# Mutating a minibinder against a Polynucleobacter LuxR-family regulator

The target was a LuxR-family two-component transcriptional regulator from Polynucleobacter, possibly a single domain of it.

Target sequence: MTIRVLLVDDFQILIWGIQKLIESDQNIELVGVANTHEQALLAVASQKPDLVLINAAMLENESIELIPEILKYAPTNILVISGTLEDELHDLVVIKGARGILNKNDTAQTLLKAIDRIHAGEIWVNRNATSRILLEIAKASTPKPKTEEQVKLESLTKKEHKIIQSIVVSSDKSYKVIASELNISEHTLRNHLAAIYGKVGVKSRMELYVFCLDHLKNT

Starting binder sequence: SSIAEYFRSRYQKEHLLEVLDRVLEWVEEELEEGDVDPEEREELIEQRIIARELMKRLRAELQ

Modelled complex:
């Protein structure tokens, strides 16, 4: 069976290149091209594609909601093509429901392979985004507040509160970067975190992050 | 609208469970096959624990 693909892009040179590539593969059929969000939604409804291939440029300016809008109305898979490695946007498209992200610099064969693998049920994302994906999923989770945890937060020093705020605000940064921003060594930061973990009753950075999402107060 | 919100919320949680499952697979592959130093190994073990905890939370919300 052929994989039916809809392309969402408004850049004509890229449309021509992708169209030619997809049409060279007997297992993939390009069922349409949409140049606007409205065209994309109409084409999804009428063509019922197996996969929607979206240029990331179509998702800029807070337009990322196109992803869940497509998924609300059709059982399809979304693959995003990006020309840049803007980690925040890439992670957000996955969280919003995309099955994969492909860099425009990847080979033509990589695009065809990604389409085939996603159609088979796989997730096609960069594995080096693991920590960022975990943090974004924790942000999307519904926290459950606990008053006992508020008492634990009140037991923390001003320094410990500042460290916690830096970790929550800087969820995508390494301890090395956070320590630099706080003007302390990474070793010193880890010692403070050990004290915080003891007071809060958690064992890791991610457990602390989850605790803070449930109970964090602005200070 | 409330029906649409119900299905969107449920689809998102199921999608996130599949993403977490893929993340867990990568972490376990690196722990088994990777040449990781002790600090990297500790980070991978923490990521595994967190992924499992988030999956547990999301599954409970789908009941």
């Amino acid at each position: 069976m052929t994989i039916r693909v809809l392309l969402v892009d408004d850049f004509q040179i890229l449309i021509w290149g992708i169209q030619k590539l997809i049409e060279s593969d007997q297992n993939i059929e390009l069922v349409g091209v949409a140049n606007t969000h409205e065209q994309a939604l109409l084409a999804v409804a009428s063509q019922k594609p197996d996969l929607v291939l979206i240029n990331a440029a179509m998702l800029e300016n807070e337009s990322i909601e196109l992803i869940p809008e497509i998924l609300k109305y059709a059982p399809t898979n979304i693959l995003v093509i990006s020309g840049t490695l803007e980690d925040e946007l890439h992670d957000l498209v996955v969280i919003k429901g995309a099955r994969g992200i492909l860099n425009k610099n990847d080979t033509a064969q990589t695009l065809l392979k990604a389409i085939d693998r996603i159609h088979a049920g796989e997730i096609w994302v960069n594995r080096n985004a693991t920590s960022r994906i975990l943090l974004e999923i924790a942000k999307a989770s519904t926290p459950k507040p606990k008053t006992e945890e508020q008492v634990k937060l009140e037991s923390l020093t001003k320094k410990e509160h500042k460290i916690i705020q830096s970790i929550v605000v800087s969820s995508d940064k390494s301890y090395k970067v956070i320590a630099s921003e706080l003007n302390i060594s990474e070793h010193t930061l880890r010692n403070h975190l050990a004290a915080i973990y003891g007071k809060v009753g958690v064992k890791s950075r991610m457990e602390l992050y989850v605790f803070c999402l449930d109970h964090l107060k602005n200070t | 609208s409330s029906i649409a919100e119900y299905f969107r919320s449920r689809y998102q949680k199921e999608h996130l469970l599949e993403v977490l499952d893929r993340v867990l697979e990568w972490v376990e592959e690196e722990l088994e096959e990777g040449d990781v130093d002790p600090e990297e190994r500790e980070e991978l073990i923490e990521q595994r624990i967190i992924a499992r905890e988030l999956m547990k939370r999301l599954r409970a919300e789908l009941q």

All structures and binding outcomes here were predicted from computer-generated interfaces, and none was measured.

## Trial 1: E39L and R57I

Two charged residues in binder helix 2 became hydrophobic. Neither had assignable contacts, because the starting sequence, which served as the working design, could not be placed reliably on the target.

With E39L and R57I included, the binder was predicted to track the working design closely. Its placement stayed uncertain, and the pair was dropped.

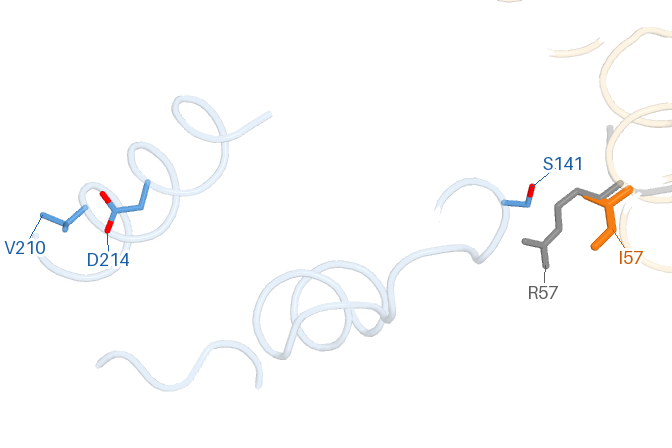
R57I near target S141, V210 and D214, with the old side chain gray, the new one orange and target residues blue. Here and below, any dashes link polar atoms that lie close in one sampled model; a bond that most other predictions lack is treated as absent in the text.

## Trial 2: Q47N

Binder Q47, in helix 2 and without known partners, was shortened by one methylene group. What Q47N did, basically, was leave predicted binding as it was. No dependable binding mode emerged, and Q47 stayed.

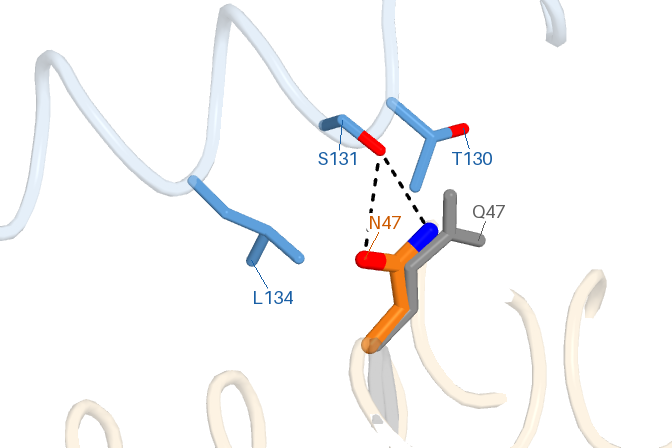
Q47N near target T130, S131 and L134, with the old binder laid onto the new pose.

## Trial 3: R8S, H15Y, V23I and W26F

These mutations in binder helix 1 removed a charge, exchanged two rings and enlarged a valine, all at positions with undefined contacts. Assessed against the target, the variant showed essentially no change in predicted affinity. It had no clear docking position either, and was set aside.

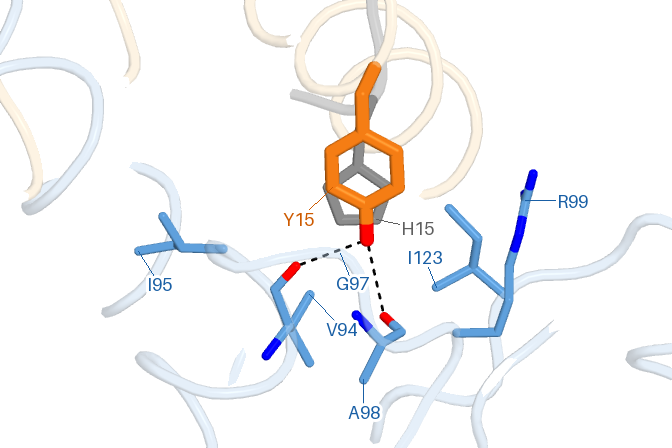
H15Y near target V94, I95, G97, R99 and I123.

## Trial 4: V19P, E30D, L54F and E61D

Binder V19 and E30 lay in helix 1, and L54 and E61 in helix 2, none with established contacts. The predicted change in binding was a decrease, and the set was rejected. No reliable contacts explained the loss. Proline lacks a backbone NH and may have disrupted helix 1, but it was not tested alone.

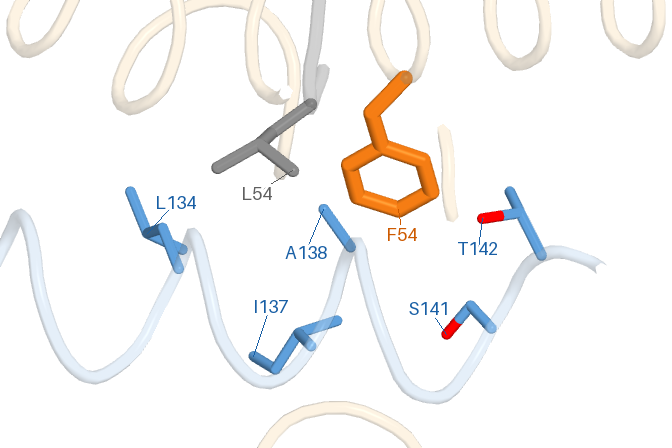
L54F near target L134, I137, A138 and S141.

## Trial 5: H15F and E18Y

Binder H15 and E18, polar helix 1 residues with undetermined partners, gave way to larger aromatics. As long as both mutations were present, the binder was expected to underperform the working design. The complex remained too uncertain to show why, and neither was kept.

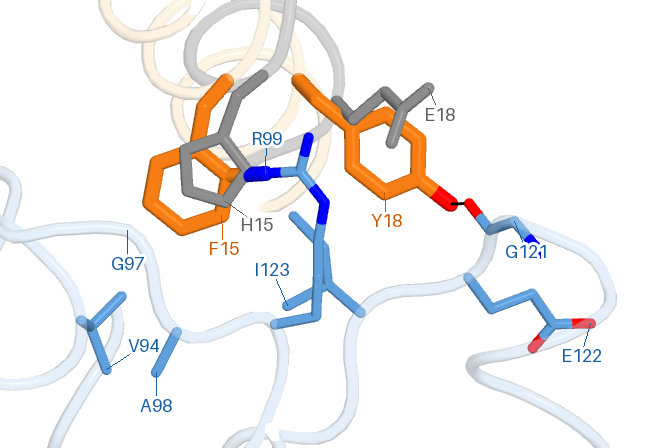
H15F and E18Y near target V94, G97, R99, E122 and I123.

## Trial 6: E18N and E46D

Binder E18 in helix 1 became a neutral amide, and E46 in helix 2 a shorter acid. Neither had identifiable contacts. The mutations left computed binding roughly where it was. The binder still lacked a settled position, and both glutamates stayed.

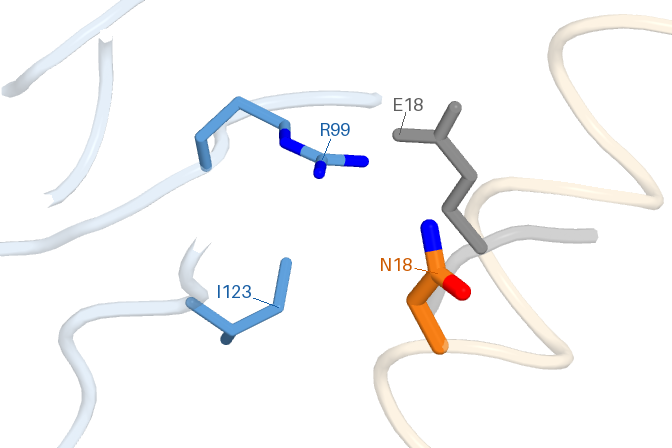
E18N near target R99 and I123.

## Trial 7: Q47W and I50L

In binder helix 2, Q47 became a bulky aromatic and I50 a differently branched isomer. Their earlier contacts were unknown. Modelled against the target, this variant had about the same affinity as the working design. It yielded no trustworthy contacts and was not carried forward.

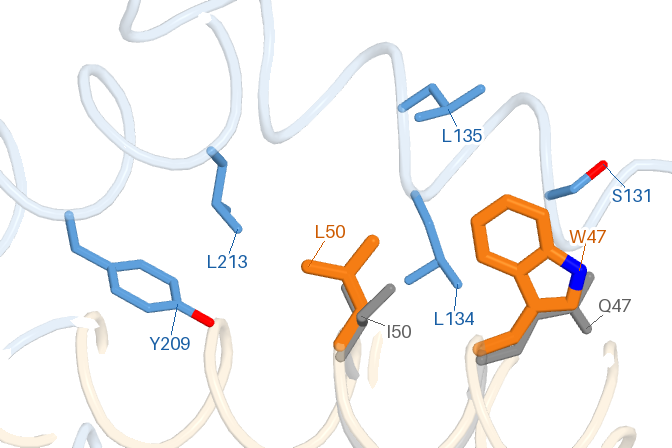
Q47W and I50L near target S131, L134, L135, Y209 and L213, with the old binder overlaid on the new pose.

## Trial 8: V19A, L20I, Q47M and A51N

This trial trimmed V19 and reshaped L20 in binder helix 1, while making Q47 nonpolar and A51 polar in helix 2. None had defined partners. The computed effect on binding was a decline, so all four were discarded. With the placement unresolved, the cause was unclear.

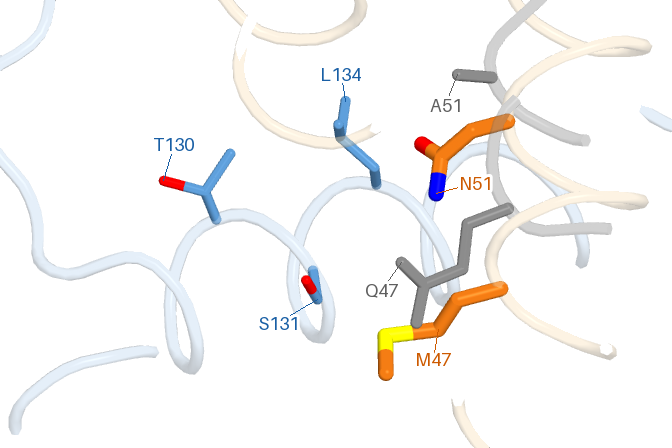
Q47M and A51N near target T130, S131 and L134.

## Trial 9: W26F

Binder W26 in helix 1, with no assignable contacts, exchanged its indole for a smaller phenyl ring. With W26F included, the binder was predicted to outbind the working design, and it took over that role.

The binder now had a credible placement, with F26 resting against target V125, R127 and T130. The smaller ring probably fitted this patch more easily. The same mutation had brought no gain in trial 3, suggesting that its companions there masked the benefit.

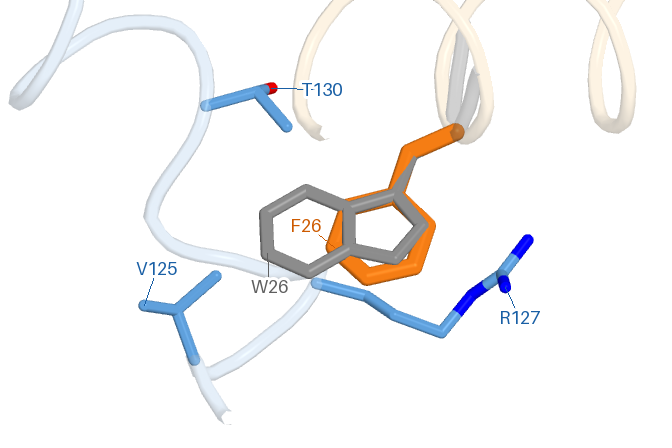
W26F near target V125, R127 and T130, with the old binder superimposed on the new pose.

## Trial 10: F7L and E61P

Binder F7 in helix 1 had grazed target Q165, while E61 in helix 2 had no lasting contact. What F7L and E61P did together was reduce predicted binding, and they were rejected.

The binder's placement became uncertain again. Losing the aromatic ring or distorting the helix end with proline could each have been responsible.

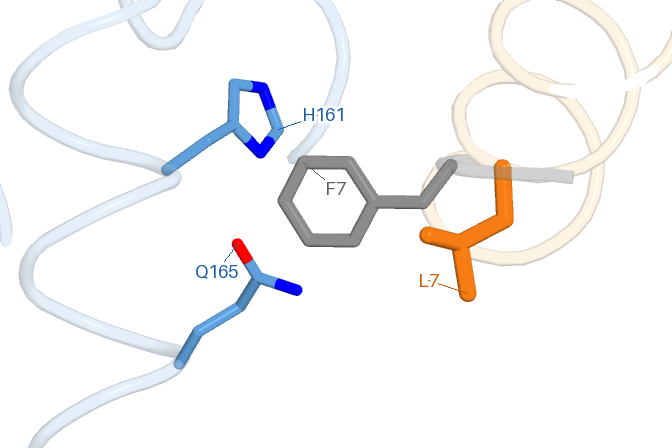
F7L near target H161 and Q165, with the variant laid onto the earlier design's pose.

## Trial 11: Y11R and L58F

Binder Y11 in helix 1 had leaned on target L71, and L58 in helix 2 had just reached target S141. The variant carrying Y11R and L58F showed a gain in predicted affinity and became the working design.

R11 hydrogen-bonded to the backbone of target L71, and F58 lay against target I137 and S141. The larger ring plausibly covered more nonpolar surface, but the binder also shifted, and neither mutation could be credited separately.

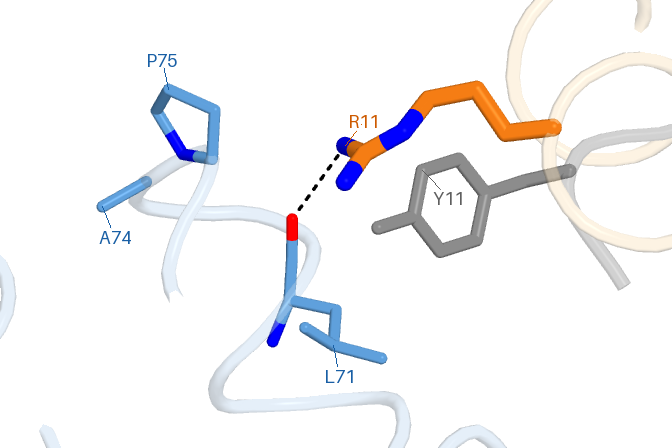
Y11R near target L71, A74 and P75.

## Trial 12: L16F, E30D, Q47N and R57Q

In binder helix 1, L16 had touched target I137, and E30 had formed a salt bridge with target R127. In helix 2, Q47 had met target S131 and L134, and R57 had hydrogen-bonded to the target's S141 backbone. The predicted change in binding for the four mutations was an increase, and all were kept.

F16 spanned target I95, I137 and A140, while D30 preserved the salt bridge. N47 hydrogen-bonded to target S131 and still touched L134, whereas Q57 only brushed target S141. Broader hydrophobic contact and the new hydrogen bond were plausible contributors, though neither was isolated. Q47N alone had made little difference in trial 2, before the binder had a defined placement.

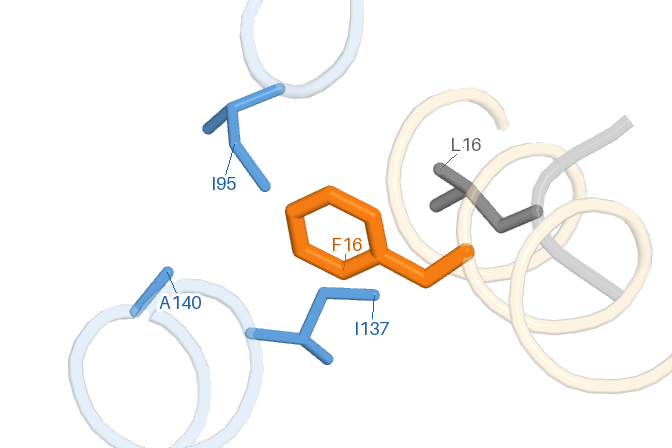
L16F near target I95, I137 and A140.

## Trial 13: R8E

This mutation reversed the charge of binder R8, a helix 1 residue with no consistent target contact. Carrying R8E, the binder was expected to outbind the working design, and the mutation was adopted.

E8 lightly touched target P68 and K72. Elsewhere, binder I3 gained packing against target L153 and C212, and binder Y6 hydrogen-bonded to the L153 backbone. An acid probably suited the nearby lysine better than arginine had, perhaps letting the start of the helix settle.

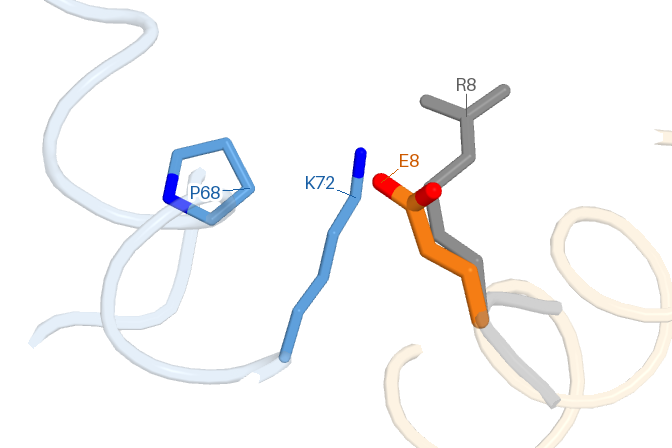
R8E near target P68 and K72, with the old binder laid onto the new pose.

## Trial 14: V23L and I50L

Binder V23 in helix 1 had contacted target T130 and L134, and binder I50 in helix 2 had also met L134. What the two leucines did was boost predicted binding, and both entered the working design.

L23 added target I133 to the earlier partners, while L50 stayed on L134. Binder S1 gained packing and a backbone-to-backbone hydrogen bond with target H215, and binder F26 regained contact with target V125. The Y6 hydrogen bond to target L153 was lost, as was binder R10's contact with target H161. The longer reach of L23 offered a likely explanation, although it was never tested alone.

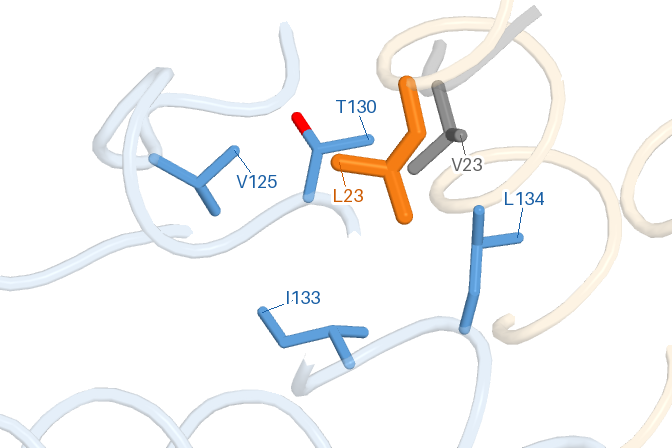
V23L near target V125, T130, I133 and L134.

## Trial 15: S2P and D21E

In binder helix 1, S2 had touched and hydrogen-bonded to target E149 and made a backbone hydrogen bond to target H215. Binder D21 had no persistent partner. Assessed against the target, the variant with S2P and D21E showed about the same predicted affinity and was not kept.

P2 rested on target L213, and E21 remained unengaged. Binder S1 lost its interactions with target H215, and binder I3 lost target L153. The contacts did not explain why these losses cost so little.

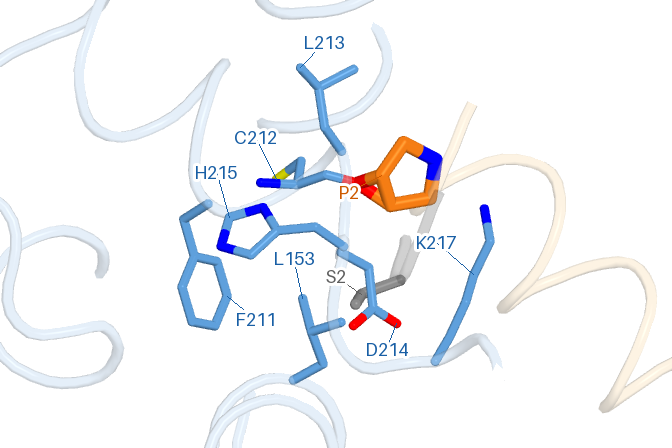
S2P near target L153, C212, L213 and H215.

## The final design

The best design came from trial 14 and was predicted to bind far better than the start. It carried R8E, Y11R, L16F, V23L, W26F, E30D, Q47N, I50L, R57Q and L58F, and its interface was modelled with confidence.

Final sequence: SSIAEYFESRRQKEHFLEVLDRLLEFVEEDLEEGDVDPEEREELIENRILARELMKQFRAELQ

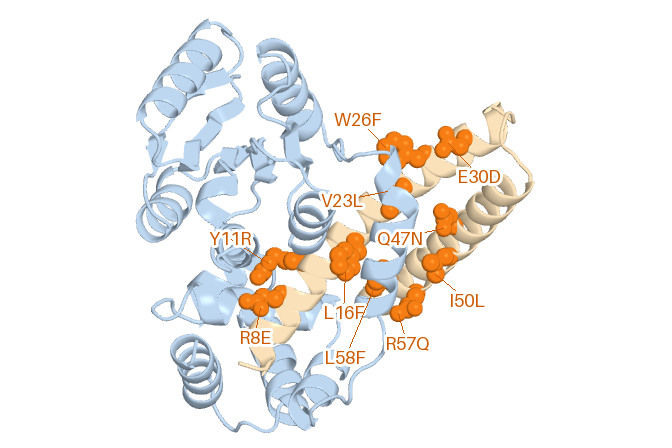
The whole final complex, with the target pale blue, the binder pale orange and side chains that differ from the start as orange spheres.

## What this target wants from a binder

The predictions favored a hydrophobic face built from both binder helices. Binder F16, V19, L20, L54 and F58 gathered around target I137, while L23 and L50 covered target L134. Position 26 did better with phenylalanine than tryptophan, beside target V125 and R127. Near the binder's N-terminus, I3 supplied aliphatic packing against target L153, I164, F211 and C212, and the aromatics Y6 and F7 met target H161 and Q165, respectively.

Around that face, the favored design matched the target's charges. Binder E8 ultimately formed a salt bridge with target K72, as did E18 with target R99, R22 with target E122, and both E29 and D30 with target R127. Polar side chains added hydrogen bonds, from binder H15 to the target's V94 backbone, E43 and N47 to target S131, and Q57 to the target's S141 backbone.

The predictions argued against proline at binder positions 19 and 61, shrinking F7 or V19, and replacing H15 and E18 with larger aromatics. These cautions all came from grouped mutations, so they were less certain than the preferences for F26 and E8, each of which improved predicted binding as a single change.